The target is a NUDIX hydrolase from Asticcacaulis.

Target sequence: MPLPALNAYGTKVAGLTYLARSAAYALIVRDQRLALMRQGDKLDLPGGGIEAGETPEEAVVRECREEAGFEVTVGGFVGEVLQYFINTDGKPYANHARIYLADIVAERLDTKIEADHETEWLTPVDALLALEKDGYAAVLLQALRNHVIDAG

Starting minibinder sequence: HILSSKEIKEYIKSKKMVFRIIKKSGLFDFLKNEDVSDELVRNTAVFLVKLLKKLQKLKSEEDIIKNMEKYIKKFLKEQGALEKFEKYIKRVR

This is the structural model for those sequences.
């Protein structure tokens, strides 16, 4: 049985061989705002690569802790996409991103490892416009349209 | 290149102006309130990412508005949704 096709996003650079990657990301809503992670002039969803032996949900929990010092509970699955991008280390990824709702249950800054990540709290529409990766923007826009996330 | 605090502040300020202008276009309200395809929704997300990058290069609010309106019209025409969008905007104004 063939796997269902994922909607693919991002423009592939000709001549590059894209590395398969699995990742999980969080839509964290608090006070009608979403948490985005700022690295320099770029904003992204909290999340990242799924490590060996992790479920996608476990990756969300670990990444939120590492990037923001957030302890979260993972809620419903929102959507998934295939996102092409070139990482800051120069590696091109074909990134299978799974996106989940998540709720902060505690903030533990001592668990934050990635000092170059800062949390930005934006309304969902502002977050949509701020996201660099068009596939994550597409999932968020659909979530707004389907009332999974209320507009602020 | 590592941005200074001043450069970060100006970047955020210019992005907020472009965000405000795009929000006033009615495009988000159209997608939210009208019966449109999932394909149009996905294509609009891709378009918005590209639109933001183009508009952030412009210096004046007037130029941003003029170019945004042109790009949205062109995009919606290509998607076959321009007439529906224009009808929606006339109805809610």
């Amino acid at each position: 049985m063939p796997l269902p096709a994922l909607n693919a996003y991002g423009t592939k650079v000709a001549g590059l061989t894209y590395l398969a990657r699995s990742a999980a990301y969080a839509l964290i809503v608090r006070d009608q705002r979403l948490a985005l992670m700022r690295q320099g002039d770029k904003l992204d969803l909290p999340g990242g690569g799924i490590e060996a032996g992790e479920t996608p949900e476990e990756a969300v929990v670990r990444e939120c802790r590492e990037e923001a010092g957030f302890e979260v509970t993972v809620g419903g699955f929102v959507g998934e996409v295939l996102q092409y991008f070139i990482n800051t280390d120069g590696k091109p990824y074909a990134n299978h991103a799974r996106i989940y709702l998540a709720d902060i249950v505690a903030e533990r800054l001592d668990t934050k490892i990635e000092a170059d990540h800062e949390t930005e709290w934006l309304t969902p529409v502002d977050a949509l416009l701020a996201l660099e990766k068009d596939g994550y923007a597409a999932v968020l826009l659909q979530a707004l349209r389907n009332h999974v996330i209320d507009a602020g | 290149h590592i941005l200074s605090s001043k450069e970060i502040k100006e970047y955020i300020k210019s992005k907020k102006m472009v965000f405000r202008i795009i929000k006033k276009s009615g495009l988000f309200d159209f997608l939210k309130n009208e019966d449109v395809s999932d394909e149009l929704v996905r294509n609009t997300a891709v378009f918005l990412v590209k639109l933001l990058k183009k508009l952030q290069k412009l210096k004046s609010e007037e130029d941003i508005i003029k170019n945004m309106e042109k790009y949205i019209k062109k995009f919606l025409k290509e998607q076959g949704a321009l007439e529906k969008f224009e009808k929606y905007i006339k109805r809610v104004r």

All structures and binding effects here are computed predictions, not measurements.

## Round 1: F19L

The predicted effect of F19L is a decrease in binding. In the binder's first helix, Phe19 rests against target Asp126, Leu129 and Ala130, whereas leucine reaches only Leu129. Elsewhere, binder Lys15 gains contact with target Ala130, and binder Thr44 loses target Leu141. The broad ring probably covers this patch better, and Phe19 stays.

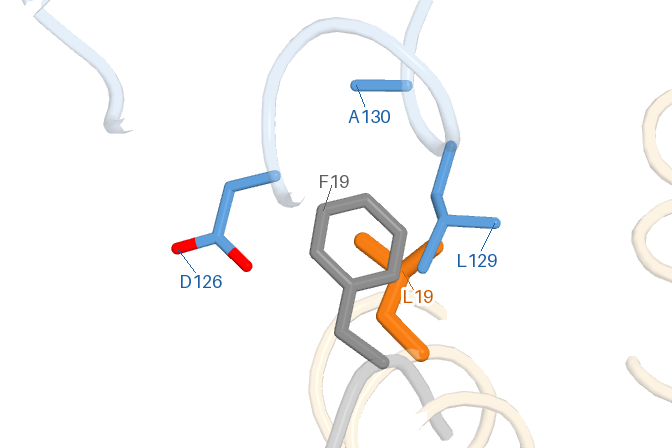
F19L beside target Asp126, Leu129 and Ala130, with the old side chain gray, the new one orange and target residues blue. Dashes in these pictures mark polar contacts in a single prediction; some don't hold up in repeat predictions, and the text doesn't count them.

## Round 2: A45D and V49Y

Together, A45D and V49Y read as a large loss in predicted affinity. In the binder's third helix, Ala45 meets target Ala137 and Ala138, and Val49 meets target Asp134. The variant cannot be placed reliably and is dropped. A carboxylate against nonpolar residues or crowding by tyrosine could be responsible, but the pair does not separate them.

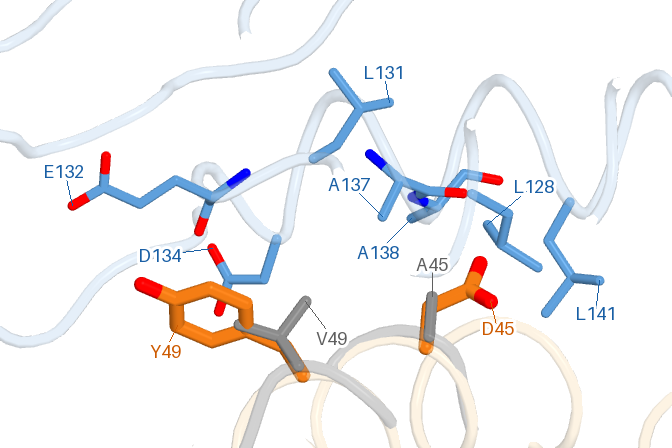
A45D and V49Y overlaid on the earlier design's pose, near target Asp134, Ala137 and Ala138.

## Round 3: F28Y and E34D

The changes are F28Y and E34D, and the modeled hold on the target is much looser. Phe28, in the binder's second helix, lies against target Val125, Leu128, Leu129 and Leu141, while binder loop residue Glu34 only grazes target Arg145. No dependable complex emerges, and neither change is kept. A hydroxyl may be costly on this hydrophobic patch, though the shorter acid could also contribute.

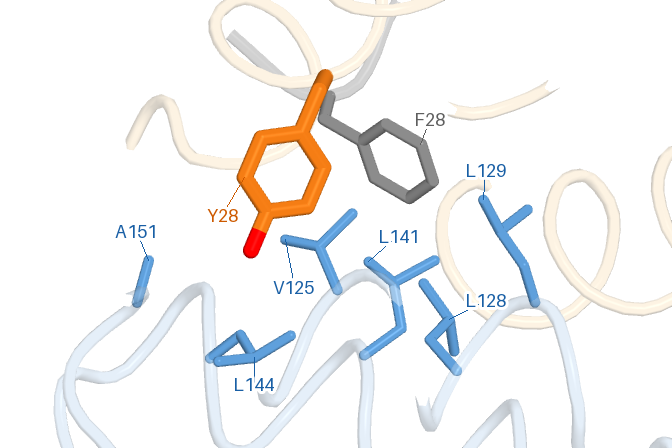
F28Y overlaid on the earlier design's pose, among target Val125, Leu128, Leu129 and Leu141.

## Round 4: L48I

For L48I, computed binding decreases sharply. Leu48, in the binder's third helix, only brushes target Leu128 and Leu129, and the variant's placement is uncertain. Such light contact does not explain so large an effect, although branching nearer the backbone might disturb the binder's own packing. Leu48 is retained.

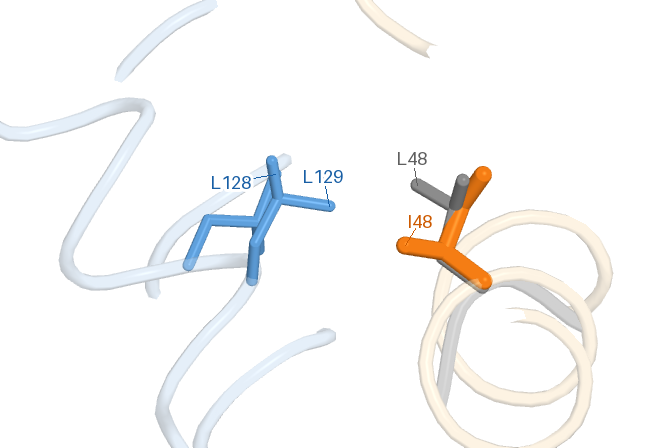
L48I superimposed on the earlier design's pose, beside target Leu128 and Leu129.

## Round 5: K15H

K15H is expected to cost a great deal of affinity. Lys15, in the binder's first helix, makes marginal contact with target Ala130, and histidine yields no trustworthy bound arrangement. Lysine's reach or charge may matter, but that contact alone leaves the cause open. Lysine stays.

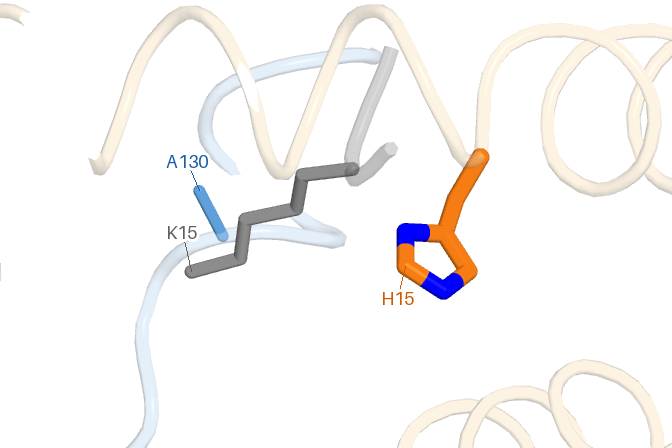
K15H beside target Ala130.

## Round 6: V36A and V41L

With V36A and V41L, the predicted grip is far weaker. Binder loop residue Val36 leans on target Arg145 and hydrogen-bonds to it through the backbone, while Val41, in the third helix, contacts target Leu141, Gln142 and Arg145. The variant has no well-defined placement and is set aside. Shrinking one valine, enlarging the other, or both may spoil the fit around Arg145.

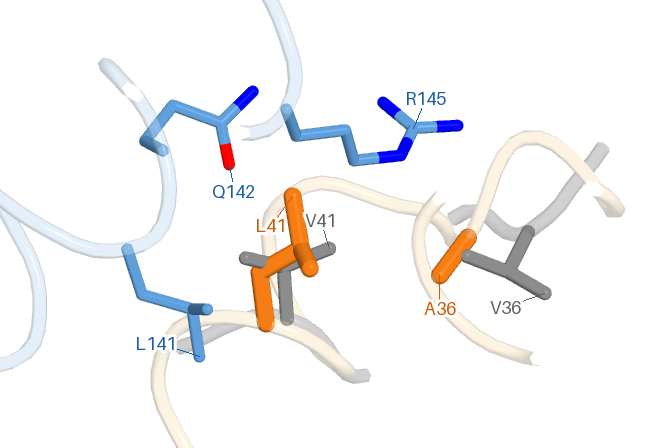
V36A and V41L overlaid on the earlier design's pose, near target Leu141, Gln142 and Arg145.

## Round 7: V36F

The computed effect of V36F is a steep decrease in binding. Valine holds the binder's loop against target Arg145, whereas the phenylalanine variant is too uncertainly positioned to assign contacts. The ring may be too bulky to allow the close approach that the backbone hydrogen bond needs. Val36 remains.

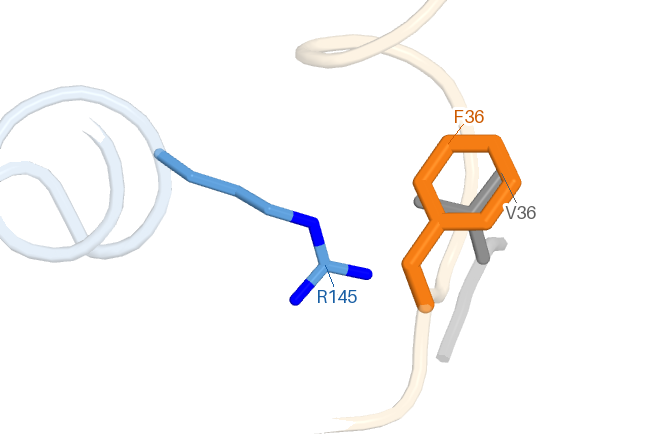
V36F superimposed on the earlier design's pose, beside target Arg145.

## Round 8: L31F and V46A

The forecast for L31F with V46A is a large loss of affinity. Leu31, in the binder's second helix, contacts target Leu141 and makes a backbone hydrogen bond to target Arg145. Val46, in the third helix, meets target Tyr9 and Asp134. No convincing complex results, perhaps through crowding at position 31 or lost packing at 46. Both changes are discarded.

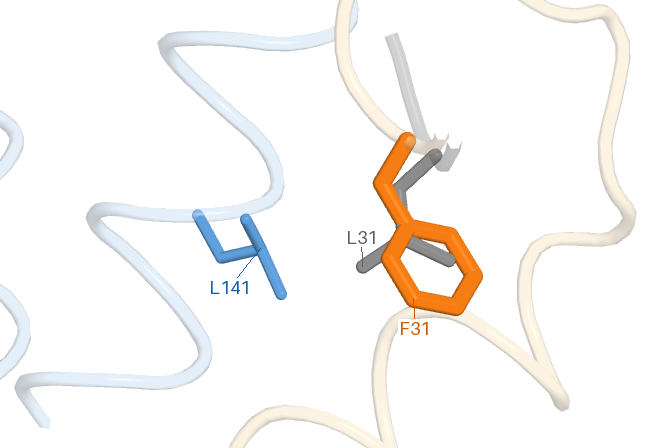
L31F beside target Leu141.

## Round 9: V49I

The change is V49I, and the modeled hold becomes much looser. Binder Val49 sits against target Asp134, but the isoleucine variant cannot be positioned with confidence. Isoleucine is only one carbon larger, suggesting little spare room, which would also fit the tyrosine-containing variant of round 2. Val49 is kept.

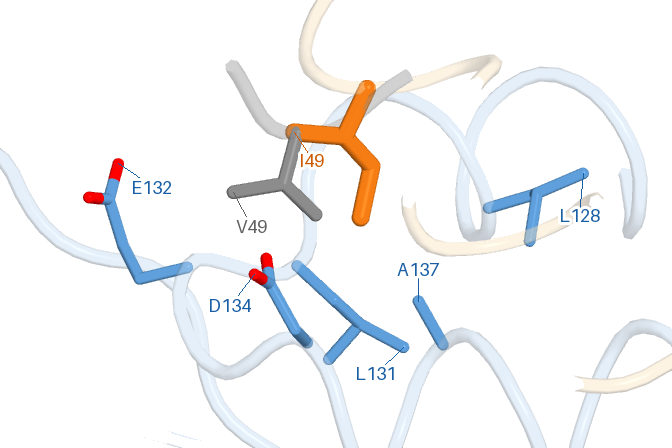
V49I near target Leu128, Leu131, Glu132, Asp134 and Ala137.

## Round 10: K15F

For K15F, predicted binding falls steeply. Binder Lys15 skims target Ala130, and phenylalanine, like histidine, gives no reliable complex. Both results suggest that this position prefers a flexible, positively charged side chain to a ring. The starting sequence remains the best design so far.

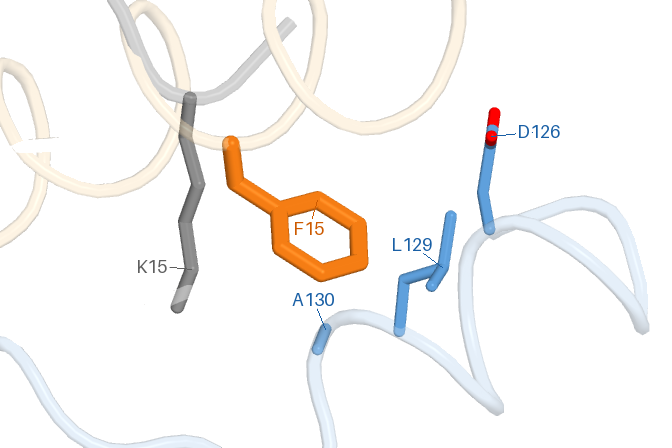
K15F overlaid on the earlier design's pose, near target Asp126, Leu129 and Ala130.

## Round 11: Y11R

Y11R reads as a large gain in predicted affinity. Tyr11, in the binder's first helix, rests on target Asp41, while arginine touches it only lightly in this model. Packing therefore does not explain the gain, but attraction between the positive arginine and the negative aspartate might. The Y11R variant becomes the best design so far.

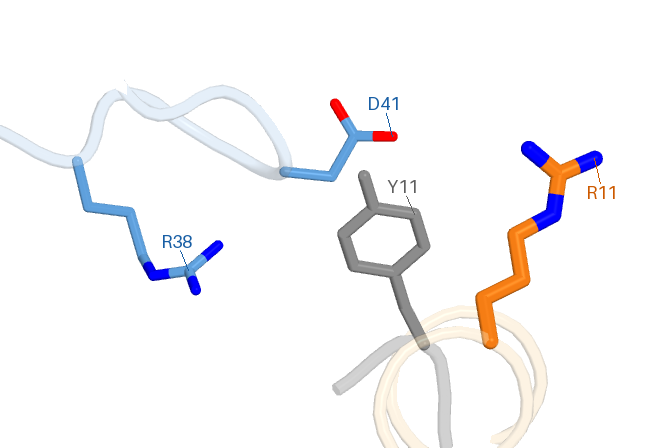
Y11R beside target Arg38 and Asp41.

## Round 12: L52V

With L52V added, the modeled hold is tighter. In the binder's third helix, Leu52 scarcely meets target Leu129, whereas valine settles against it. Binder Ala45 also gains contact with target Leu141. The shorter side chain may let the helix seat more snugly. L52V is carried forward with Y11R.

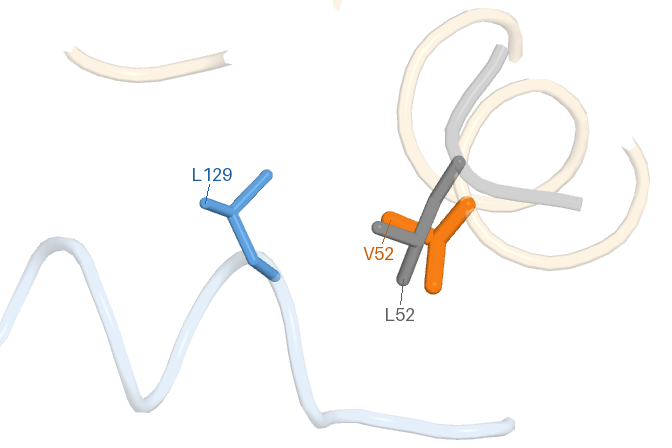
L52V beside target Leu129.

## Round 13: F28V and K32L

The computed effect of F28V with K32L is an increase in binding. Both lie in the binder's second helix. In the best design so far, Phe28 contacts target Val125, Leu128 and Leu129, and valine keeps only Val125. Lys32 has no consistent partner, but leucine lies against target Leu144 and Arg145. Binder Thr44 and Ala45 lose contact with target Leu141. The new nonpolar packing may outweigh these losses, although neither change is tested alone. Both are carried forward.

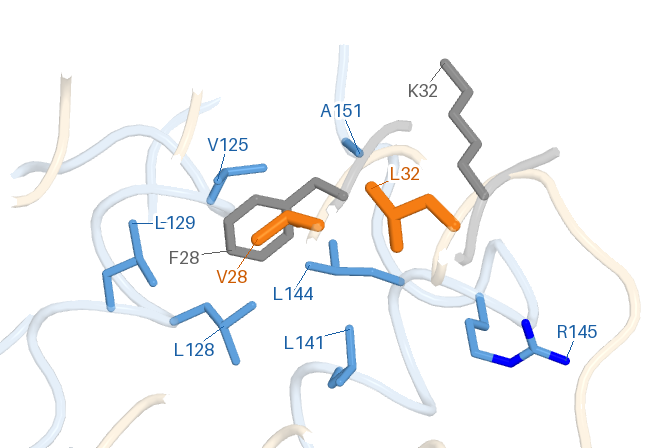
F28V and K32L near target Val125, Leu128, Leu129, Leu144 and Arg145.

## Round 14: V41T

V41T probably makes no real difference to predicted affinity. Threonine preserves binder Val41's contacts with target Leu141, Gln142 and Arg145, and adds a hydrogen bond to Arg145. Binder Ala45 regains target Leu141, while binder Arg42 loses target Asn7. The new bond may only repay the cost of removing water from the hydroxyl. Val41 stays.

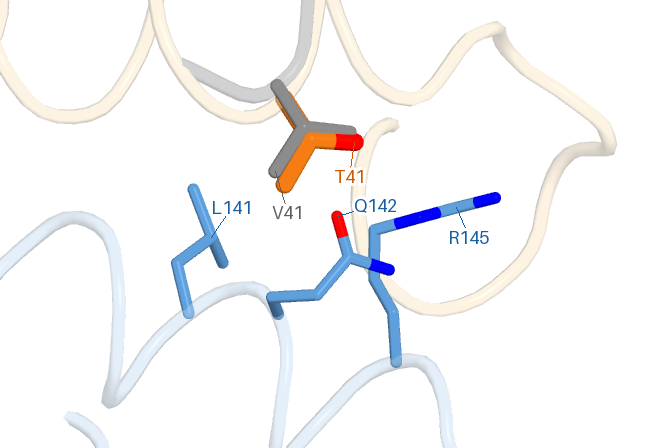
V41T beside target Leu141, Gln142 and Arg145.

## Round 15: L32I

The change is L32I, and the expected hold is neither tighter nor looser. Binder Leu32 touches target Leu144 and Arg145, while isoleucine keeps only Leu144. This suggests that either aliphatic side chain serves and that the Arg145 contact from this position is dispensable. Leu32 is retained.

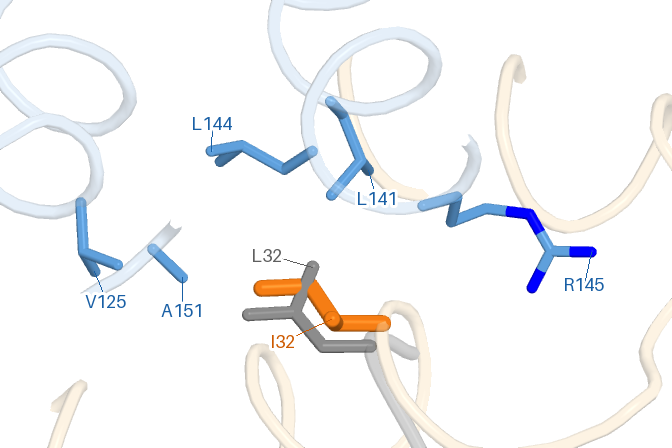
L32I near target Leu141, Leu144 and Arg145.

## The overall best design

The best design carries Y11R, F28V, K32L and L52V. It is predicted to bind far better than the start, with a confidently modeled interface.

Final sequence: HILSSKEIKERIKSKKMVFRIIKKSGLVDFLLNEDVSDELVRNTAVFLVKLVKKLQKLKSEEDIIKNMEKYIKKFLKEQGALEKFEKYIKRVR

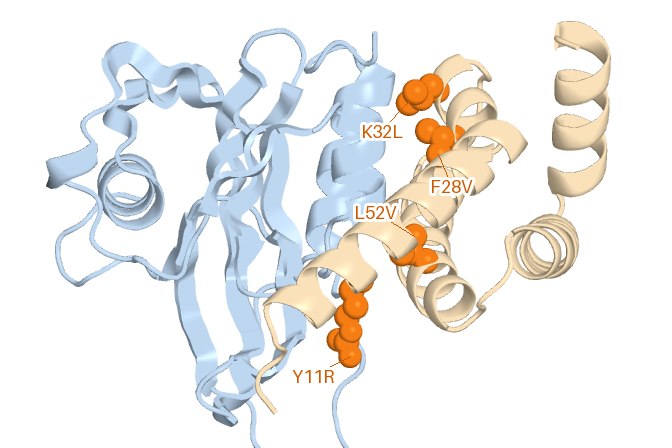
The whole final complex, with the target pale blue, the binder pale orange and side chains that differ from the start as orange spheres.

## What the predictions favor

The predictions favor nonpolar cover for the target's helical surface. Binder Phe19, Ile22, Leu48 and Val52 gather around target Leu129, with phenylalanine preferred to leucine at 19 and valine to leucine at 52. Binder Val28 meets target Val125, binder Leu31 and Val41 cover target Leu141, and leucine or isoleucine at 32 reaches target Leu144. The third helix appears to suit compact side chains: valine or threonine at 41, alanine at 45, and valine at 46 and 49.

Around this core, the models favor positive side chains facing the target's acids. In the final complex, binder Arg11, Lys15 and Lys23 form salt bridges with target Asp41, Glu132 and Asp126, respectively. The binder's backbone at 31, 34 and 36 hydrogen-bonds to target Arg145, and binder Asp38 to target Gln142.

The predictions argue against rings at binder positions 15 and 36, and against isoleucine at 48 or 49. The pairs A45D with V49Y, F28Y with E34D, V36A with V41L, and L31F with V46A are also disfavored, though no member can be blamed individually.